# An antibody Fv against a bacterial DUF3892 domain-containing protein

The starting design is an antibody Fv that sits mainly on two loops of a bacterial DUF3892 domain-containing protein. All structures and binding outcomes here are computed predictions, and none has been measured.

Target sequence: MRATRIRMKNGCSNSYNALEISEIYIEGCDNPGYYEKGVLHDYVTNNPGSIQVNISPYPNLVPATSSRGEKYVRSEPNDTQHDNLLKLPRG

Starting design: VH: QVQLQQWGAGLLKPSETLSLTCAVYGGPLIGYLWSWIRQPPGKGLEWIGEIDHIGSTNYNPSLKSRVTMSVDTSKNQFSLKVSSVTAADTAVYFCARQILETTSMDVWGKGTTVTVSS VL: QSVLTQPPSASGTPGQRVSISCSGSSSNIGITGVWWYQQLPGTAPKLLIFDNDKRPSGVPDRFSGSKSGTSASLAISGLRSEDEADYYCAAWDLSLKAVVFGTGTKVTVL

Here is the predicted structure of the unmutated complex.
């Protein structure tokens, strides 16, 4: 499956922080569409490597949790210094 | 580099309202939380609260009834008000940038000394 | 009120190792990350350790952090006179929905 778009939290359309993503569009599955980041966090926790971010080098979507317990997802670290998830088209 | 500059009145009488402002240079407000911390003379640190770029706040329960924070996105600034001050509010007040992921404060203002006289 | 407890003071001679404990609870250190500040006299706190054991850029590797259960520790190896400062632990408290600080430890270099 591939992550192809992101939706930001209200008021965060120009943010480059992964915690401010609300939903992510997933393709390559039976029900393509937007999924809440908490749902995707749990899915990729149980299914490592199942979803890639659709920007070269196509890093895995990986689970993360903030110090306050907010579940989110980010791009697996690679040679780039950028989180590819935040580069996806918005809306 | 991100820098914080803070200002406000340093001498107050009891019952007045403390008002402090912090300007953010070299970086955006969005993507972070912005906090105020105080330190009474010779004592430890006390977190006052946090605000995001859209004005959503969370305050220390011990101070919540007297504290108001605000943000001015056009000036890249955030502010603190503490109402009904007493001698117990005498402290150095710091503004800080707070990291969303770790909650830690990685950039601090230099502090503003506030004295509440009798 | 959830307060992180630290010893009020610690001391050592140059070159020694000094450790500072931080005792918390299941609502803070037991469940969230701990971070540490160094505060030199008359200055703002400086972030020394975050996410239990990570150093920001520019912090010497002689500073190290650890966490076990509801407690954390900061260690200063190769103690230097410039390390004479106050040190505070901090954590997010899930019950209070607030940052809580430790009581502070004054490190003296003898």
């Amino acid at each position: 499956m591939r992550a192809t778009r992101i939706r930001m939290k209200n008021g965060c359309s120009n943010s480059y922080n992964a915690l401010e993503i609300s939903e992510i569009y997933i393709e390559g599955c039976d029900n393509p569409g937007y999924y809440e980041k908490g749902v995707l966090h749990d899915y990729v926790t149980n299914n490592p490597g199942s979803i890639q971010v659709n920007i070269s080098p196509y890093p895995n979507l990986v689970p993360a949790t903030s110090s306050r317990g907010e579940k989110y997802v980010r791009s697996e670290p690679n040679d780039t210094q950028h989180d590819n998830l935040l580069k996806l088209p918005r809306g | 580099q991100v820098q914080l500059q803070q200002w406000g009145a340093g001498l107050l009488k009891p019952s007045e309202t403390l008002s402090l402002t912090c300007a953010v240079y070299g970086g955006p407000l969005i993507g972070y939380l912005w906090s105020w911390i105080r330190q009474p003379p010779g004592k430890g640190l006390e977190w006052i609260g946090e605000i995001d770029h859209i004005g959503s706040t969370n305050y220390n329960p011990s101070l919540k009834s007297r504290v108001t924070m605000s943000v001015d996105t056009s000036k890249n600034q955030f502010s603190l008000k503490v109402s009904s001050v007493t001698a117990a509010d005498t402290a150095v007040y710091f503004c800080a940038r707070q990291i969303l992921e770790t909650t830690s404060m990685d950039v601090w203002g230099k502090g503003t000394t506030v004295t509440v006289s009798s | 009120q959830s307060v992180l407890t630290q010893p009020p003071s610690a001391s050592g001679t140059p070159g020694q190792r000094v450790s500072i404990s931080c005792s918390g609870s299941s609502s803070n250190i037991g469940i969230t990350g701990v971070w540490w500040y160094q505060q030199l006299p008359g200055t703002a706190p400086k972030l020394l350790i975050f996410d239990n054991d990570k150093r920001p850029s520019g912090v010497p590797d002689r500073f190290s952090g650890s966490k076990s259960g509801t407690s954390a520790s900061l260690a200063i190896s190769g103690l230097r006179s410039e390390d004479e400062a106050d040190y505070y632990c901090a954590a997010w408290d899930l019950s209070l929905k607030a940052v809580v600080f430790g009581t502070g430890t004054k490190v003296t270099v003898l």

Binder residues carry H: (heavy chain) or L: (light chain), and target residues have no prefix. Numbering is sequential along each chain.

At one target loop, H:Ile30 lies against Cys12, Asn14 and Ser15. H:His53 hydrogen-bonds to the Gly11 backbone and touches Cys12, H:Ile54 touches Gly11, and the H:Gly31 backbone bonds to Asn17 and nearby Glu20. At the other loop, Arg68 forms a salt bridge with H:Glu50 and rests against L:Trp92. CDR-H3 spans both patches, from H:Leu100 beside Asn17 and Glu20 to H:Thr103 beside Ser67 and Arg68.

## H:Leu33Tyr and H:Thr102Gly

This pair is predicted to be severely damaging. In the starting design, H:Leu33 of CDR-H1 grazes Arg68, and the H:Thr102 backbone bonds to Ser67. The mutant cannot be placed reliably on the target. Glycine may loosen CDR-H3, but this mutant does not separate the two replacements.

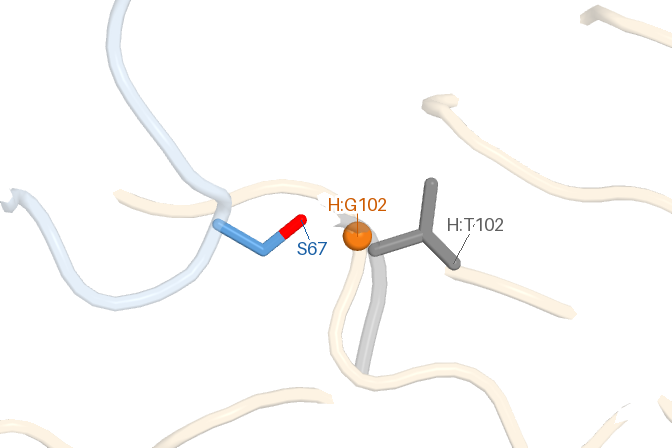
H:Thr102Gly beside Ser67, with the old side chain gray, the new one orange and the target blue. Throughout, dashed lines are the polar contacts of just the one model drawn; the text counts only contacts that most of the models share.

## H:Thr103Asp

This CDR-H3 replacement is predicted to strengthen binding and is kept. Threonine hydrogen-bonds to Ser67 and Arg68. Aspartate retains the Ser67 bond, lies against Arg68 and forms a salt bridge with it. The charge pairing probably outweighs the loss of packing by H:His53 on Cys12 and H:Ile54 on Gly11.

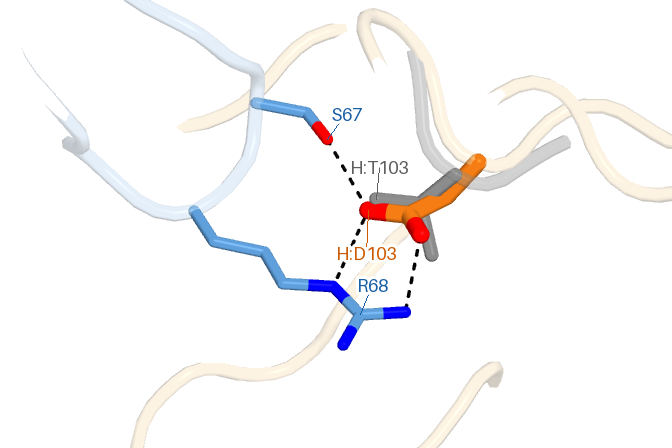
H:Thr103Asp with target Ser67 and Arg68.

## H:Ile30Thr

The change is predicted to be tolerated, without gain, and is not kept. Isoleucine in CDR-H1 covers Cys12, Asn14 and Ser15, whereas the smaller threonine only brushes the last two. Packing by H:His53 and H:Ile54 returns, which may compensate.

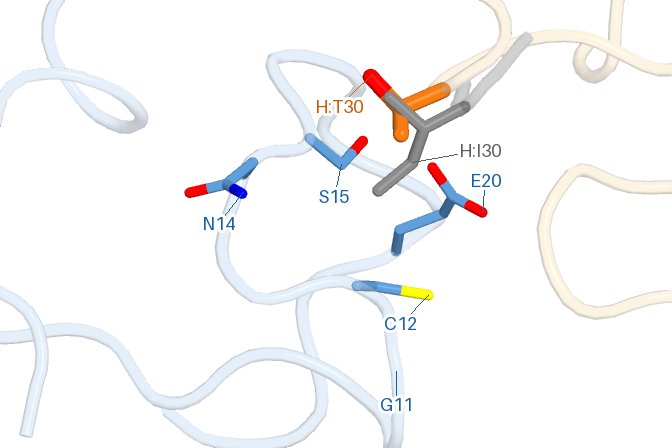
H:Ile30Thr with target Cys12, Asn14 and Ser15.

## H:Leu100Asp and H:Glu101Pro

This mutant is expected to be a far weaker binder than the best design so far. H:Leu100 rests against Asn17 and Glu20, while H:Glu101 bonds to Asn17, touches Leu19 and holds Ser67 through its backbone. No dependable pose remains after the replacements. Aspartate could repel Glu20, and proline restricts the backbone and removes its amide hydrogen, so either could be responsible.

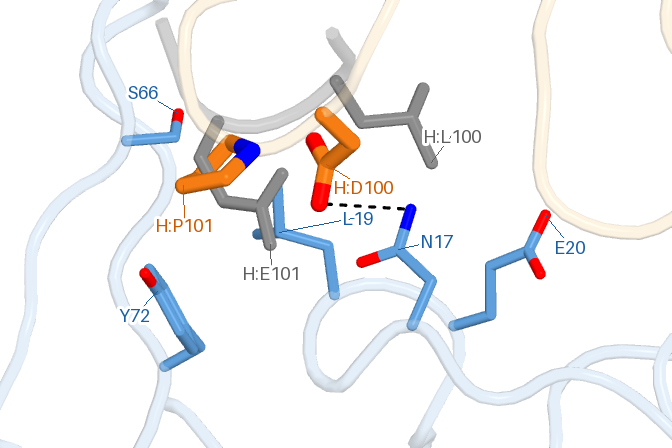
H:Leu100Asp and H:Glu101Pro near target Asn17, Leu19 and Glu20.

## L:Trp92Asp

Aspartate at this CDR-L3 position is computed to be highly unfavorable. Tryptophan lies against Arg68, and without it the model finds no convincing complex. The arginine seems to need a broad aromatic face here more than another negative charge.

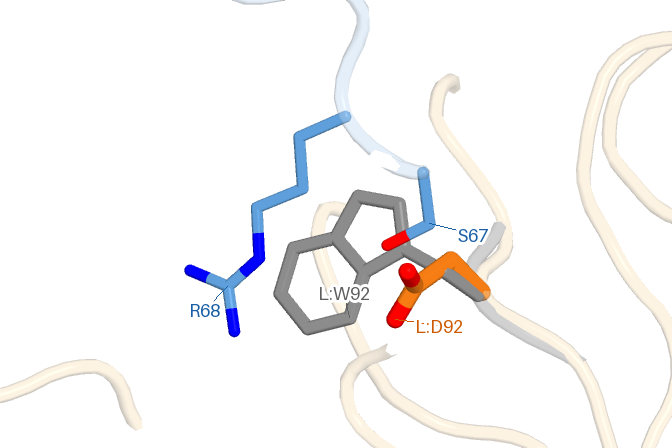
L:Trp92Asp laid onto the earlier design's pose, with target Ser67 and Arg68.

## H:Glu50Asp and L:Trp92Glu

Together these are expected to hurt badly. Both original residues hold Arg68, and the mutant's placement is uncertain. Shortening the CDR-H2 acid may strain its salt bridge, while glutamate cannot supply the tryptophan's flat surface.

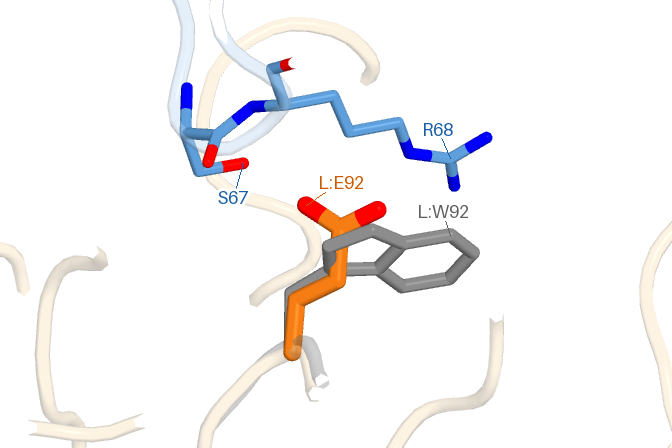
L:Trp92Glu superimposed on the earlier pose, beside target Ser67 and Arg68.

## H:Leu33Tyr and H:Glu101Gln

This combination is predicted to be advantageous, and both replacements are carried forward. Where leucine hardly reaches Arg68, tyrosine lies against it and adds a hydrogen bond. Glutamine preserves the glutamate's contacts, adds a bond to Asp79 and touches Tyr72. A neutral amide plausibly suits an acidic neighbor better, though neither replacement can take sole credit. Since tyrosine is acceptable here, H:Thr102Gly becomes the likelier culprit in the first mutant.

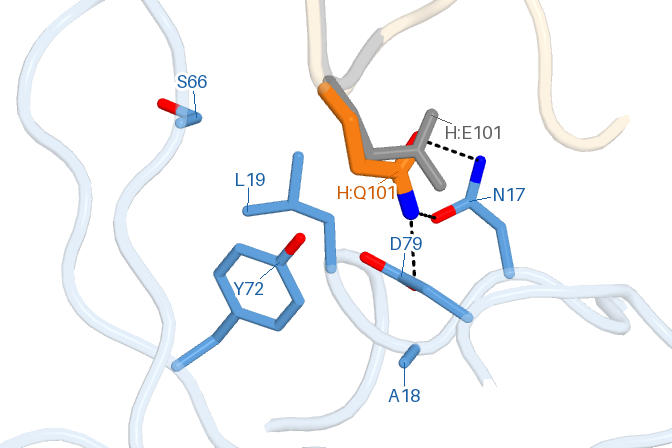
H:Glu101Gln among target Asn17, Leu19, Tyr72 and Asp79.

## H:Gln101His

Histidine is predicted to weaken binding sharply. The backbone bonds to Ser67 survive, but the side chain trades Asn17, Leu19, Tyr72 and Asp79 for contact with Ser66. The rigid ring apparently cannot reproduce glutamine's reach and bonding geometry.

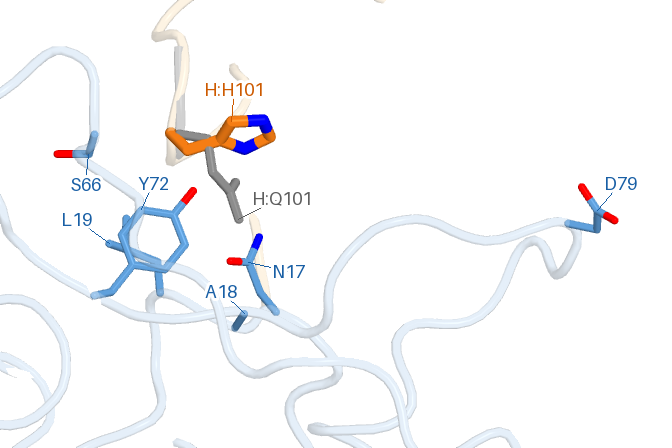
H:Gln101His with target Asn17, Leu19, Ser66, Tyr72 and Asp79.

## H:His53Trp and L:Trp92Asp

The pair is computed to be strongly unfavorable. It replaces the CDR-H2 histidine bonded to Gly11 and the tryptophan against Arg68, leaving no trustworthy pose. L:Trp92Asp is already predicted to be very damaging alone, so little can be learned about H:His53Trp.

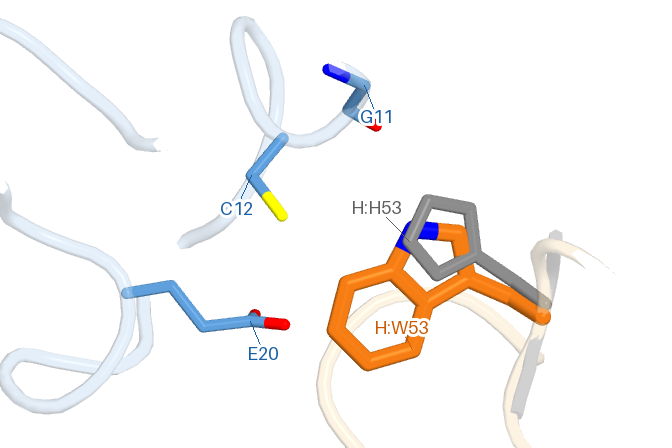
H:His53Trp laid onto the earlier pose, near target Gly11, Cys12 and Glu20.

## H:Glu50Arg and H:Gln101Leu

A much weaker binder is expected from these replacements. The complex is too uncertain to show new contacts. Arginine puts a positive charge where Arg68 had an acidic partner, and leucine cannot make glutamine's bonds to Asn17 and Asp79. Both may contribute.

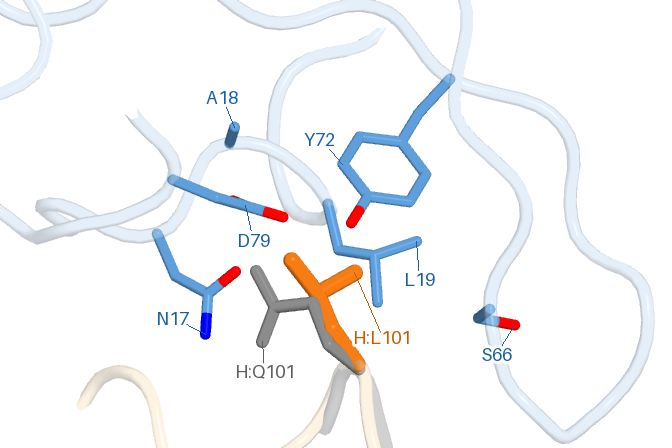
H:Gln101Leu overlaid on the earlier pose, with target Asn17, Leu19, Tyr72 and Asp79.

## L:Gly33Val and L:Asp51Gly

This mutant is computed to be about neutral and is set aside. Neither original residue has a steady target contact. Valine in CDR-L1 now reaches Ser67, while glycine in CDR-L2 still makes no lasting contact. The added packing may be worth little, or the second replacement may offset it.

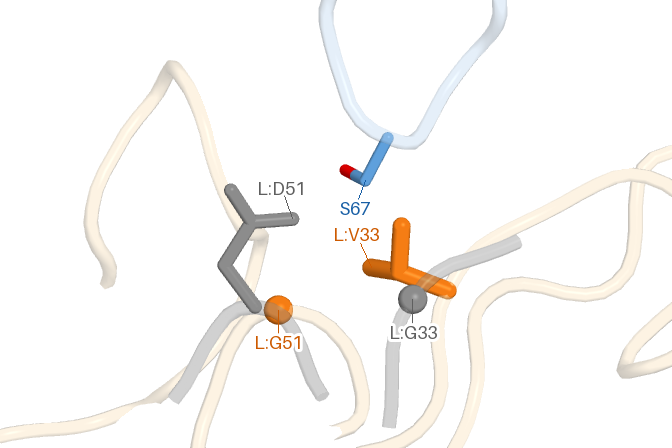
L:Gly33Val and L:Asp51Gly with target Ser67.

## H:Tyr33Trp

Tryptophan is predicted to be tolerated but no better, so tyrosine stays. The larger ring still lies against Arg68 but lacks the hydrogen bond. The L:Gly33 backbone gains a bond to Ser67, while H:Gln101 and H:Thr102 each lose one, and H:Gln101 leaves Tyr72. Aromatic packing may matter more here than the hydroxyl.

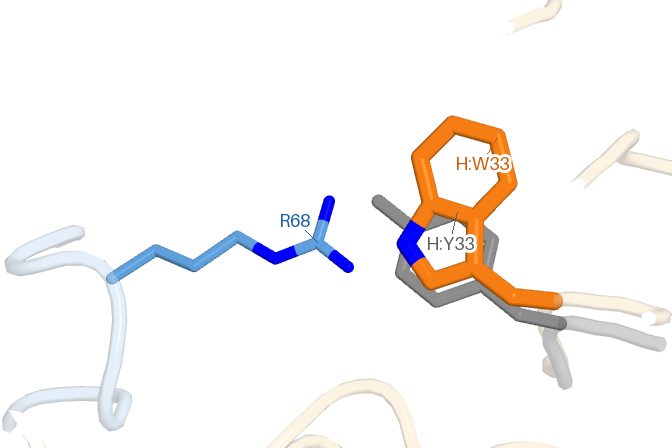
H:Tyr33Trp beside target Arg68.

## H:Gln101Leu

On its own, this replacement is predicted to be severely damaging. Glutamine bonds to Asn17 and Asp79 while touching Leu19 and Tyr72, whereas leucine yields no reliable complex. Together with the histidine result, this suggests that the site needs both length and a polar tip.

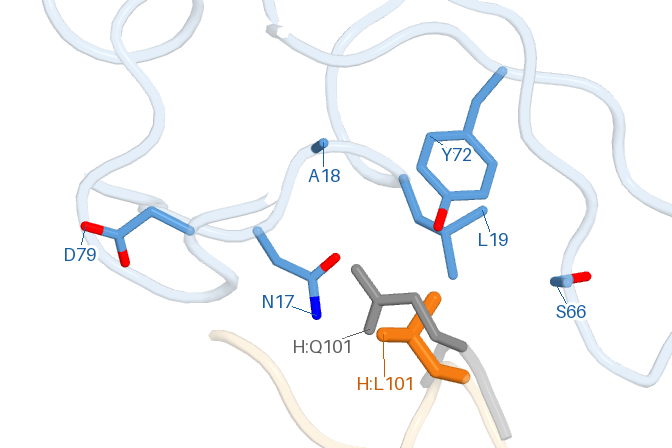
H:Gln101Leu among target Asn17, Leu19, Tyr72 and Asp79.

## H:Gly31Tyr and L:Trp92Gly

These replacements are expected to hurt greatly. The CDR-H1 glycine bonds to Asn17 through its backbone, the tryptophan supports Arg68, and the mutant has no settled pose. Tyrosine might crowd the first site, but losing the tryptophan could be explanation enough.

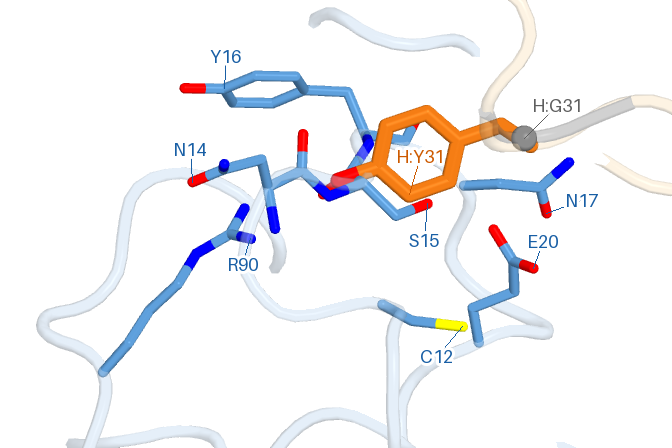
H:Gly31Tyr placed on the earlier pose, near target Ser15, Tyr16, Asn17 and Glu20.

## L:Gly33Val and L:Leu94Phe

This pair is predicted to strengthen binding and is kept. Valine again adds contact with Ser67, and phenylalanine in CDR-L3 takes over leucine's place against Arg68. L:Thr32 and the H:Asp103 backbone gain hydrogen bonds to Ser67, while H:Leu100 loses contact with Asn17. Because the earlier valine mutant is neutral, an aromatic ring beside Arg68 is a plausible source of the gain, but phenylalanine is never tested alone.

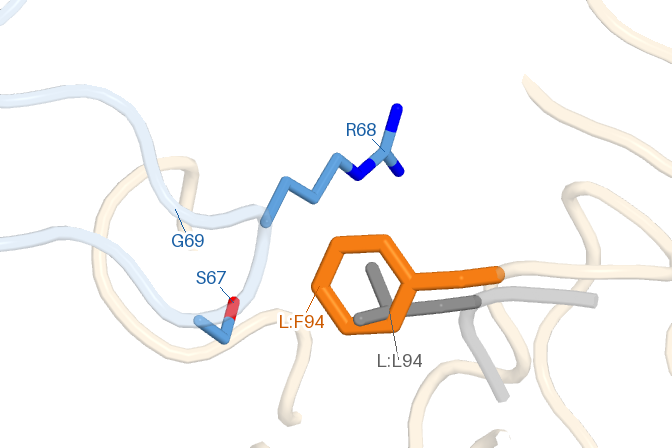
L:Leu94Phe with target Ser67, Arg68 and Gly69.

## The final design

The best design overall carries H:Leu33Tyr, H:Glu101Gln, H:Thr103Asp, L:Gly33Val and L:Leu94Phe. It is expected to be a far stronger binder than the start, and its interface is modelled with confidence.

Final design: VH: QVQLQQWGAGLLKPSETLSLTCAVYGGPLIGYYWSWIRQPPGKGLEWIGEIDHIGSTNYNPSLKSRVTMSVDTSKNQFSLKVSSVTAADTAVYFCARQILQTDSMDVWGKGTTVTVSS VL: QSVLTQPPSASGTPGQRVSISCSGSSSNIGITVVWWYQQLPGTAPKLLIFDNDKRPSGVPDRFSGSKSGTSASLAISGLRSEDEADYYCAAWDFSLKAVVFGTGTKVTVL

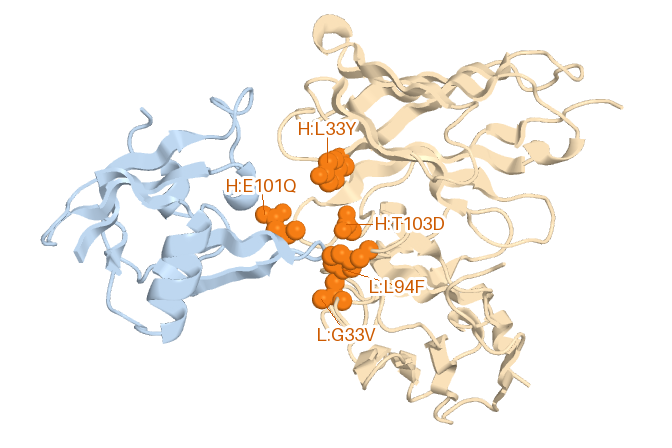
The final complex, with the target pale blue, the binder pale orange and side chains that differ from the start as orange spheres.

## What this target wants from a binder

The predictions favor surrounding Arg68 with both acids and rings: salt bridges from H:Glu50 and H:Asp103, and packing from L:Trp92, L:Phe94 and tyrosine or tryptophan at H:33. Neighboring Ser67 is held by the CDR-H3 backbone, H:Asp103, L:Thr32 and L:Val33.

At H:101 they favor a long polar side chain, such as glutamine, that bonds to Asn17 and lies against Leu19. Its bond to Asp79 and the H:Tyr33 bond to Arg68 are absent from the final model, so neither appears essential. H:30 is more forgiving, accepting isoleucine or threonine.

The predictions argue most directly against aspartate at L:92 and histidine or leucine at H:101, and every mutant lacking L:Trp92 fares far worse. Altering H:Glu50, adding bulk at H:31, placing an acid at H:100, or putting proline at H:101 or glycine at H:102 also looks risky, though that evidence comes only from paired replacements.